The target is a bacterial O-acetyl-ADP-ribose deacetylase.

Target sequence: MLEACRRLGGCPTGEARLTEGYLLPARYVIHTVGPVWQGGDCGEPALLAACYRNSLALAARQGVASIAFPAISCGVYGYPLEAACALAVTTLRHWLSGCDHPLLEVRLVAFDALALRAYQRALEA

Starting nanobody, numbered sequentially rather than by an antibody scheme: QVQLVESGGGSVQAGGSLRLSCAASGNTSSISAIGWFRQAPGKEREGVAALSRHLGITYYADSVKGRFTVSLDNAKNTVYLQMNSLKPEDTALYYCAANVSLSFIFSAPEGYYDYWGQGTQVTVSA

Predicted complex (target, then binder):
Amino acid sequence: MLEACRRLGGCPTGEARLTEGYLLPARYVIHTVGPVWQGGDCGEPALLAACYRNSLALAARQGVASIAFPAISCGVYGYPLEAACALAVTTLRHWLSGCDHPLLEVRLVAFDALALRAYQRALEA
Amino acid sequence: QVQLVESGGGSVQAGGSLRLSCAASGNTSSISAIGWFRQAPGKEREGVAALSRHLGITYYADSVKGRFTVSLDNAKNTVYLQMNSLKPEDTALYYCAANVSLSFIFSAPEGYYDYWGQGTQVTVSA
């Protein structure tokens, strides 16, 4: 993973790159650089949405059956959790409904109870 | 912590119709998809139809397209399988199943479903 990231030469914010999973349980790993939160007026929502869309596009082109997403930009990068989860769900729903794709499951991984609740609320909206 | 109860099975002559119901109870807000499966004697269980709740999309096996329809009544937490133009080959034990992952689910194989009903028998005579 680390070695593959170096070969990609850095990934611009909002873009995604795919490498082999090697020793991970997943067959592939998709690397994407989410925005650092700076108040919401620096294009962060659009860049976060691009992370999800570009990752889905890579997964679909690779022909994988399933993909799992963490809450991109919600750790050290500081994106407010509720807003990030809502944007993720909206972006994924729109993309998955709007085109043919080979995916059987797109999973959201919640790292704690707050994230779980935020995703559940977004999914029910 | 989801319970599923199928009903509506029975015997019908070829060309007839039946409507199966799958009533969900428990933590139903966690359901991402409901699938219908069937198992004929001596055969493996196969997917028949599915409803992806968060996408509002339905999927059908080729063998039932145009004859079977899935619908959802959110107020009753019940998914229906309307089966028209029934054939003897449709004779099977029909199950409903639910996925409760934090997921968007599509026409997924049975391994993607966490909770299962006990099944309801459908018998179609020639």

All structures here are computed, and every statement about binding is a prediction drawn from them, not a measurement.

## Mutant 1: Leu102Ile

Leu102, in the binder's CDR3, forms a backbone-to-backbone hydrogen bond with target Leu108 and rests against target Leu108, Leu116 and Tyr119. Replacing it with its isomer isoleucine is expected to reduce affinity, so the starting design remains the template, the best design so far on which each mutant is built.

Ile102 keeps the same partners, and binder Ser103 even gains contact with target Arg107, so the contacts do not explain the loss. Possibly a side chain that branches nearer the backbone fits this spot less comfortably.

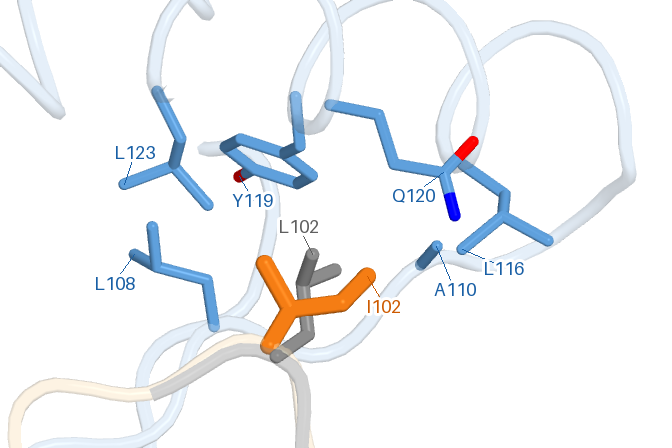
Leu102Ile, with the old side chain in gray, the new one in orange, and target residues including Leu108, Leu116 and Tyr119 in blue. Only one of the repeated predictions is pictured each time, with dashes for its possible hydrogen bonds; the text goes by what most predictions agree on, which may be fewer bonds.

## Mutant 2: Ser103Tyr

Binder Ser103 lies against Glu105, on a target strand, and hydrogen-bonds to it. Tyrosine in its place is expected to hurt badly, and the serine stays.

The mutant has no reliable modelled position on the target. Both residues carry a hydroxyl, but tyrosine holds it beyond a large ring, probably too far out to reproduce serine's short-range bond.

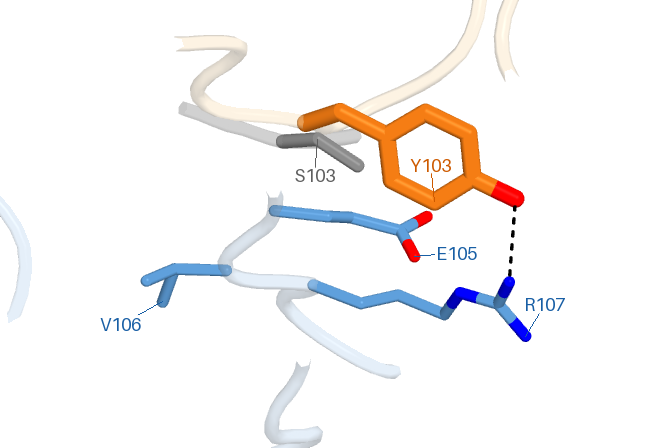
Ser103Tyr beside target Glu105, Val106 and Arg107.

## Mutant 3: His54Trp

In the binder's CDR2, His54 makes a backbone hydrogen bond with target Arg93 and touches target Leu123, both in helices. The substitution to tryptophan is expected to enhance affinity, and this mutant becomes the template.

Trp54 preserves both interactions and also reaches target Glu124. The larger indole ring likely covers more of the helical surface while leaving the backbone bond undisturbed.

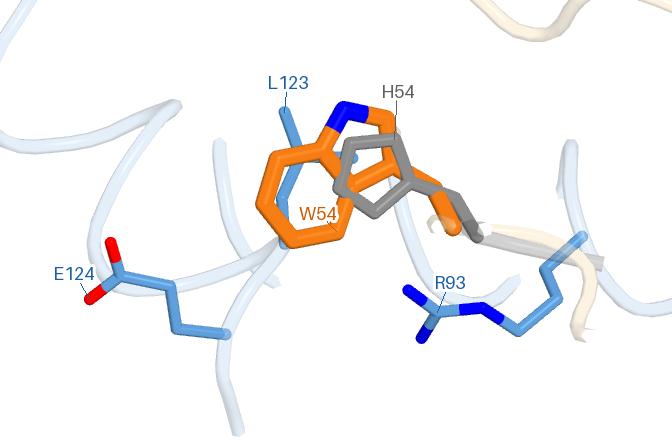
His54Trp with target Arg93, Leu123 and Glu124.

## Mutant 4: Leu102Gly

Glycine removes the side chain with which binder Leu102 contacts target Leu108, Leu116 and Tyr119. A large drop in affinity is expected, and the template keeps its leucine.

No dependable bound arrangement emerges. Glycine presumably leaves a hydrophobic patch uncovered, and its flexibility may loosen the backbone pairing with target Leu108. Taken with the isoleucine result, this suggests that both bulk and shape matter here.

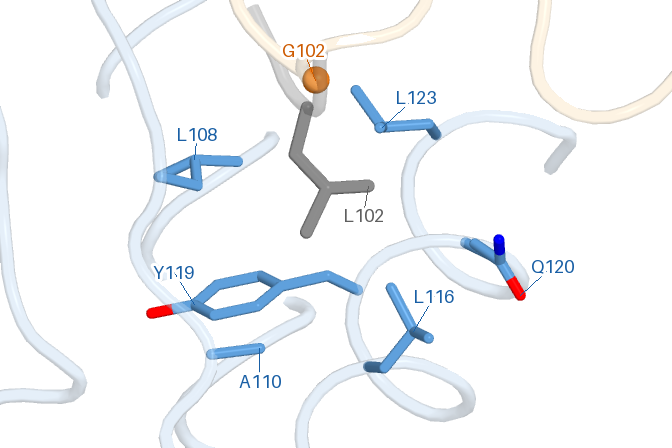
Leu102Gly laid onto the template's pose, among target residues including Leu108, Leu116 and Tyr119.

## Mutant 5: Ser107Asp

Ser107 of the binder's CDR3 only grazes Leu104, in a target loop. Putting aspartate here is expected to reduce affinity sharply, so the substitution is dropped.

The complex is too uncertain to read new contacts from, and so faint an original contact explains little. One possibility is that a negative charge is poorly tolerated beside the target's nonpolar Leu104 and its acidic neighbour Glu105.

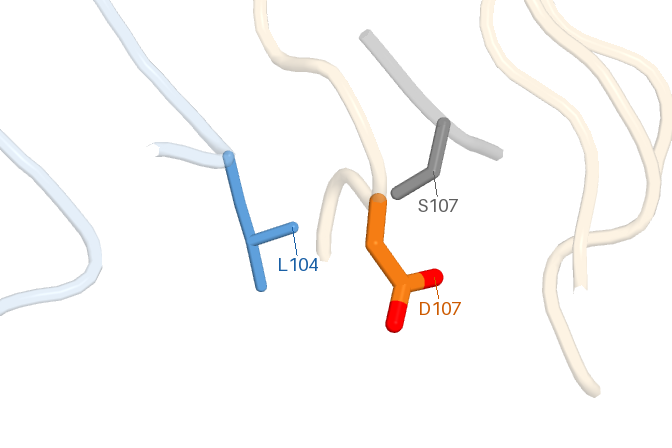
Ser107Asp next to target Leu104.

## Mutant 6: Ser101Gln

In the current template, CDR3 residue Ser101 hydrogen-bonds to Arg107 on the target strand. Lengthening it to glutamine is expected to help, and the template now carries His54Trp+Ser101Gln.

Gln101 lies against target Arg107 instead of hydrogen-bonding to it, while binder Leu55 loses its packing against target Arg93. A plausible reading is that broader contact with the long arginine side chain is worth more than a hydrogen bond for which water can compete.

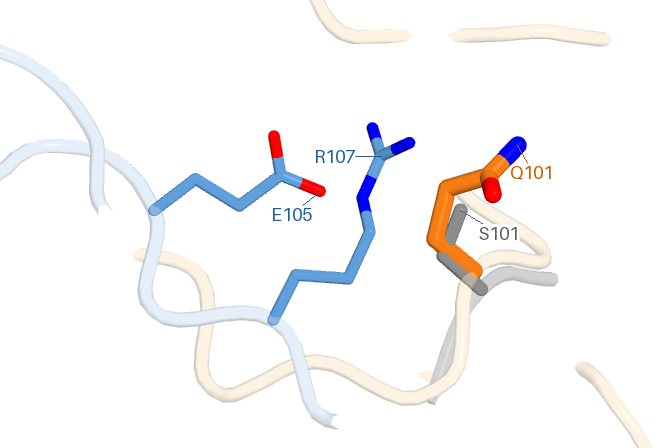
Ser101Gln with target Glu105 and Arg107.

## Mutant 7: Pro109Arg

Binder Pro109, further along CDR3, has only marginal contact with target Leu104 in this template. Arginine at this position is expected to hurt severely and is not carried forward.

Arg109 does form a salt bridge with target Glu105, but binder Gln101 loses contact with target Arg107, and binder Phe104 with target Arg93. Proline restricts the backbone, so its removal may disturb the loop's shape. An attractive new charge pair has to be weighed against what happens across the rest of the interface.

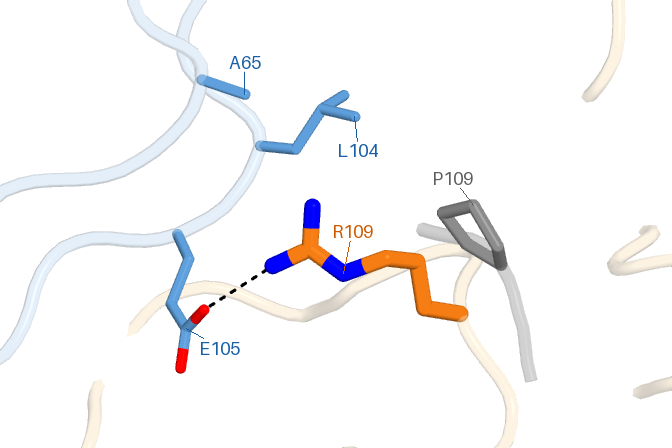
Pro109Arg near target Ala65, Leu104 and Glu105.

## Mutant 8: Tyr112Leu

Tyr112 in the binder's CDR3 leans on target Leu104 and Glu105. With leucine there, affinity is expected to stay about the same, and the template retains tyrosine.

Leu112 touches the same target residues, and binder Leu55 regains contact with target Arg93. Neither the aromatic ring nor its hydroxyl seems essential at this position.

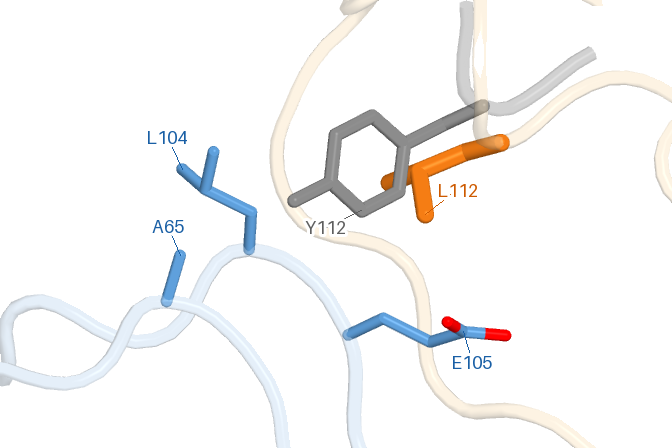
Tyr112Leu with target Ala65, Leu104 and Glu105.

## Mutant 9: Ser103Tyr

Tyrosine again replaces binder Ser103, now in the His54Trp+Ser101Gln background, where the serine still touches and hydrogen-bonds to target Glu105. As before, the substitution is expected to reduce affinity greatly, and it is set aside.

Once more the binder cannot be placed with confidence. The gains made elsewhere apparently do not offset what looks like a local problem of fit.

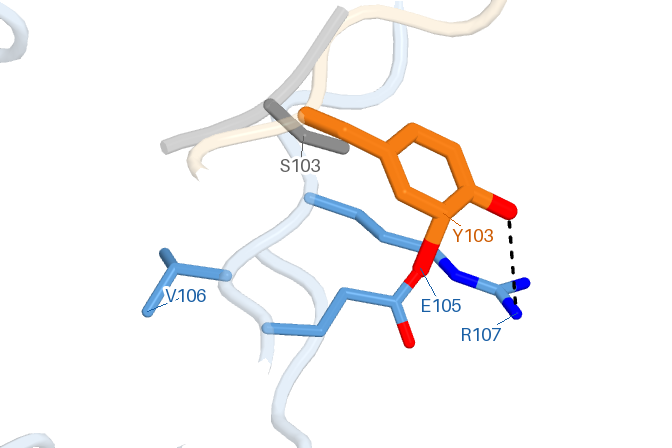
Ser103Tyr alongside target Glu105, Val106 and Arg107.

## Mutant 10: Ser103Trp

This mutant exchanges the same binder serine, the partner of target Glu105, for tryptophan. It too is expected to hurt a great deal, leaving the template unchanged.

The prediction settles on no trustworthy complex. Binder residues 102 and 104 both bond to the target backbone, which probably holds position 103 too close for a large aromatic ring. Smaller replacements are untested, so crowding cannot be separated from loss of the serine's hydrogen bond.

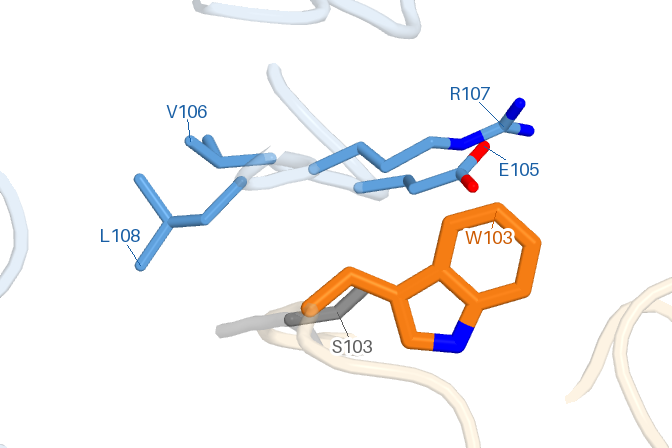
Ser103Trp with target Glu105, Val106, Arg107 and Leu108.

## Mutant 11: Phe106Glu

Binder Phe106, in CDR3, nestles among target Leu96, His101, Leu103 and Leu104, and its backbone hydrogen-bonds to that of target Leu104. Changing it to glutamate is expected to reduce affinity steeply, so phenylalanine is kept.

No clear binding mode is found. The likely cause is that glutamate gives up the ring's hydrophobic contact and brings a charge into a leucine-rich site, where little would repay the cost of shedding its water.

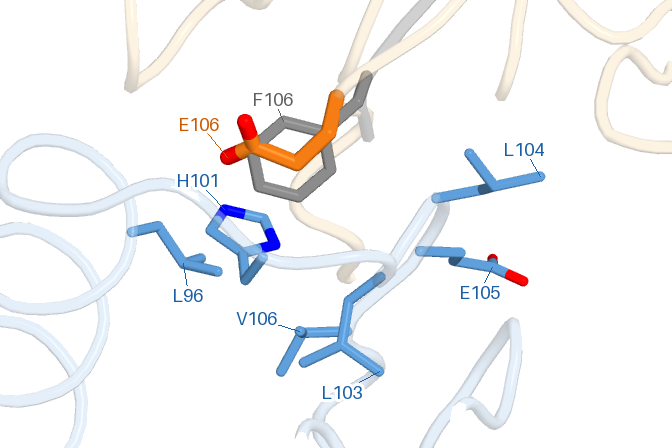
Phe106Glu among target residues including Leu96, His101, Leu103 and Leu104.

## Mutant 12: Leu55Met

Back in CDR2, binder Leu55 just brushes Arg93, Leu96 and Ser97 on a target helix. Methionine here is expected to enhance affinity, making His54Trp+Leu55Met+Ser101Gln the template.

Met55 settles against target Leu96 and Ser97. Its unbranched, flexible side chain reaches further than leucine's, and probably closes a small gap while staying nonpolar.

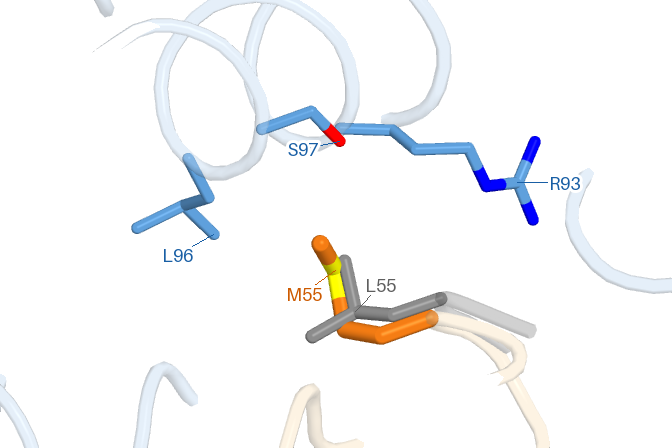
Leu55Met beside target Arg93, Leu96 and Ser97.

## Mutant 13: Pro109Arg

With Met55 in place, binder Pro109 still sits at the very edge of contact with target Leu104, and is again changed to arginine. A heavy loss of affinity is expected, and proline remains.

This time there is no credible model of the complex, so the earlier salt bridge cannot be confirmed. Similar outcomes in both backgrounds fit a role for proline in shaping CDR3, although arginine itself could be the problem.

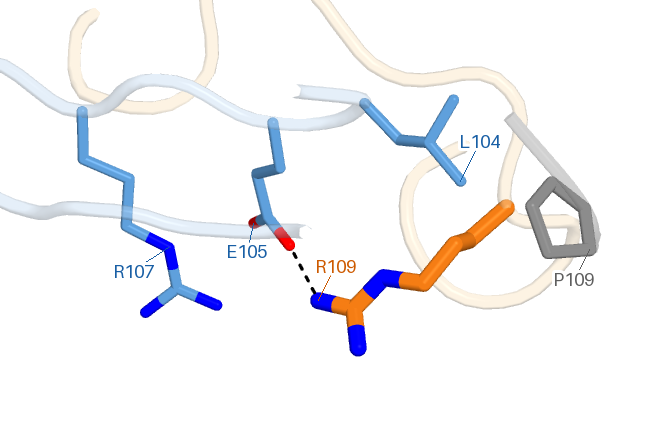
Pro109Arg with target Leu104, Glu105 and Arg107.

## Mutant 14: Phe104His

The ring of binder Phe104, in CDR3, is surrounded by target Leu92, Arg93, Leu96, Val106 and Leu123, while its backbone pairs with target Val106. Swapping it for histidine is expected to hurt greatly, and the template stands.

The mutant's placement is too doubtful to assign contacts. Histidine is also aromatic, but it is smaller and much more polar. It would likely underfill this pocket between strand and helices, and bury nitrogen atoms without hydrogen-bond partners.

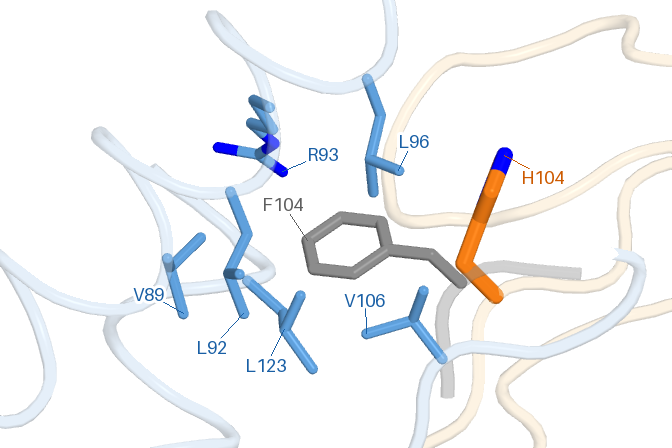
Phe104His amid target Val89, Leu92, Arg93, Leu96, Val106 and Leu123.

## Mutant 15: Tyr112Leu

Binder Tyr112, still in contact with target Leu104 and Glu105, becomes leucine on the Met55 template. The substitution is expected neither to help nor to hurt appreciably, and it is not adopted.

Leu112 maintains those contacts, and binder Ser107 now rests against target Leu104. Again, an aliphatic side chain appears to serve about as well as the ring.

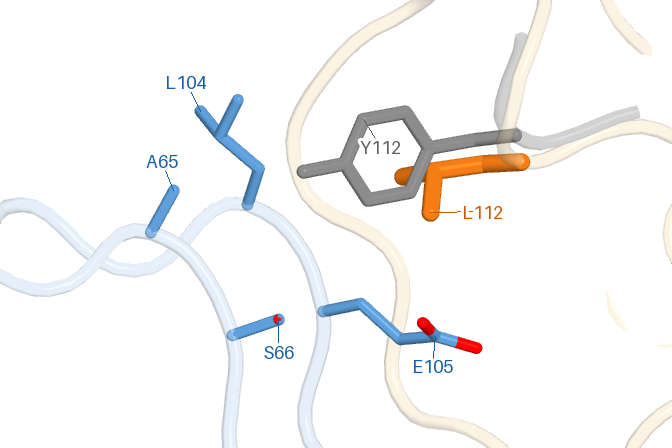
Tyr112Leu near target Ala65, Ser66, Leu104 and Glu105.

## Mutant 16: Ser107Gly

Glycine takes the place of binder Ser107, which only skims target Leu104. Little change in affinity is expected, so the template keeps serine.

Gly107 has no consistent contact with the target. Elsewhere, binder Met55 meets target Arg93, binder Pro109 meets target Leu104, and binder Asn99 hydrogen-bonds to target Glu105, without a net predicted gain. The serine side chain seems dispensable, which suggests that aspartate's penalty comes from the charge or bulk it adds.

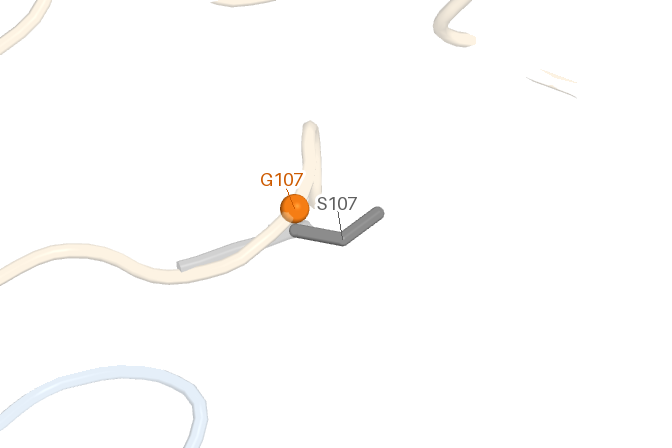
Ser107Gly, with no target residue near enough to be drawn.

## Mutant 17: Tyr112Ala

Alanine trims binder Tyr112, which lies against target Leu104 and Glu105, down to a methyl group. This is expected to leave affinity essentially unchanged, and the template stays as it is.

Ala112 retains only a glancing contact with target Glu105. Meanwhile, binder Asn99 hydrogen-bonds to that glutamate, binder Leu102 reaches target Leu123, and binder Pro109 contacts target Leu104. Either the tyrosine contributes little, or these small adjustments make up for it.

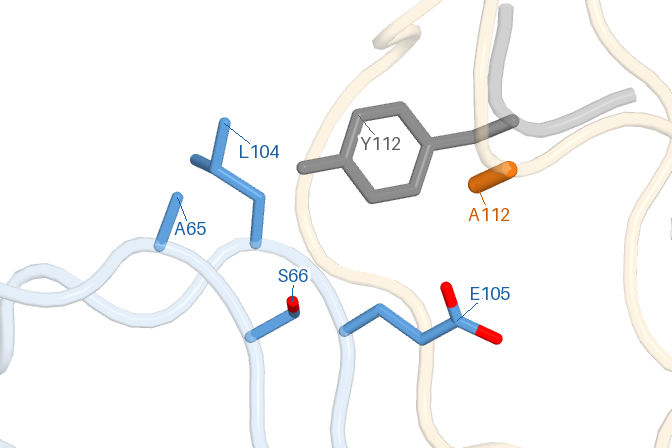
Tyr112Ala with target Ala65, Ser66, Leu104 and Glu105.

## What this target wants from a binder

The best design overall is His54Trp+Leu55Met+Ser101Gln, a combination expected to enhance affinity greatly over the starting nanobody. Its interface is predicted with confidence.

Final sequence: QVQLVESGGGSVQAGGSLRLSCAASGNTSSISAIGWFRQAPGKEREGVAALSRWMGITYYADSVKGRFTVSLDNAKNTVYLQMNSLKPEDTALYYCAANVQLSFIFSAPEGYYDYWGQGTQVTVSA

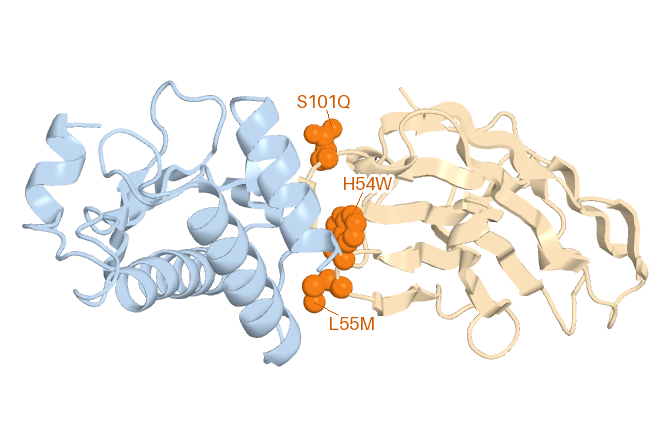
The whole final complex, with the target in pale blue, the binder in pale orange, and the side chains of His54Trp+Leu55Met+Ser101Gln as orange spheres.

The predictions favor a CDR3 that runs along the target's strand and adjoining loop, with binder residues 102, 104 and 106 making backbone hydrogen bonds to target Leu108, Val106 and Leu104, respectively. These alternating binder positions appear to carry the interface through hydrophobic side chains: leucine at 102 and phenylalanine at 104 and 106. Between them, a small serine is favored at 103, bonded to target Glu105, which binder Ile105 also touches.

Around this core, the predicted gains come from longer side chains that reach nearby surface. Tryptophan is favored at binder position 54 against target Leu123 and Glu124, methionine at 55 against target Leu96 and Ser97, and glutamine at 101 against target Arg107. Binder position 112 accepts tyrosine, leucine or alanine, and 107 accepts serine or glycine.

In the binder, the predictions argue against removing or rebranching the side chain at 102, placing large aromatics at 103, and replacing the phenylalanines with polar or charged residues. They also disfavor aspartate at 107 and arginine in place of Pro109, even though the original residues there hardly contact the target.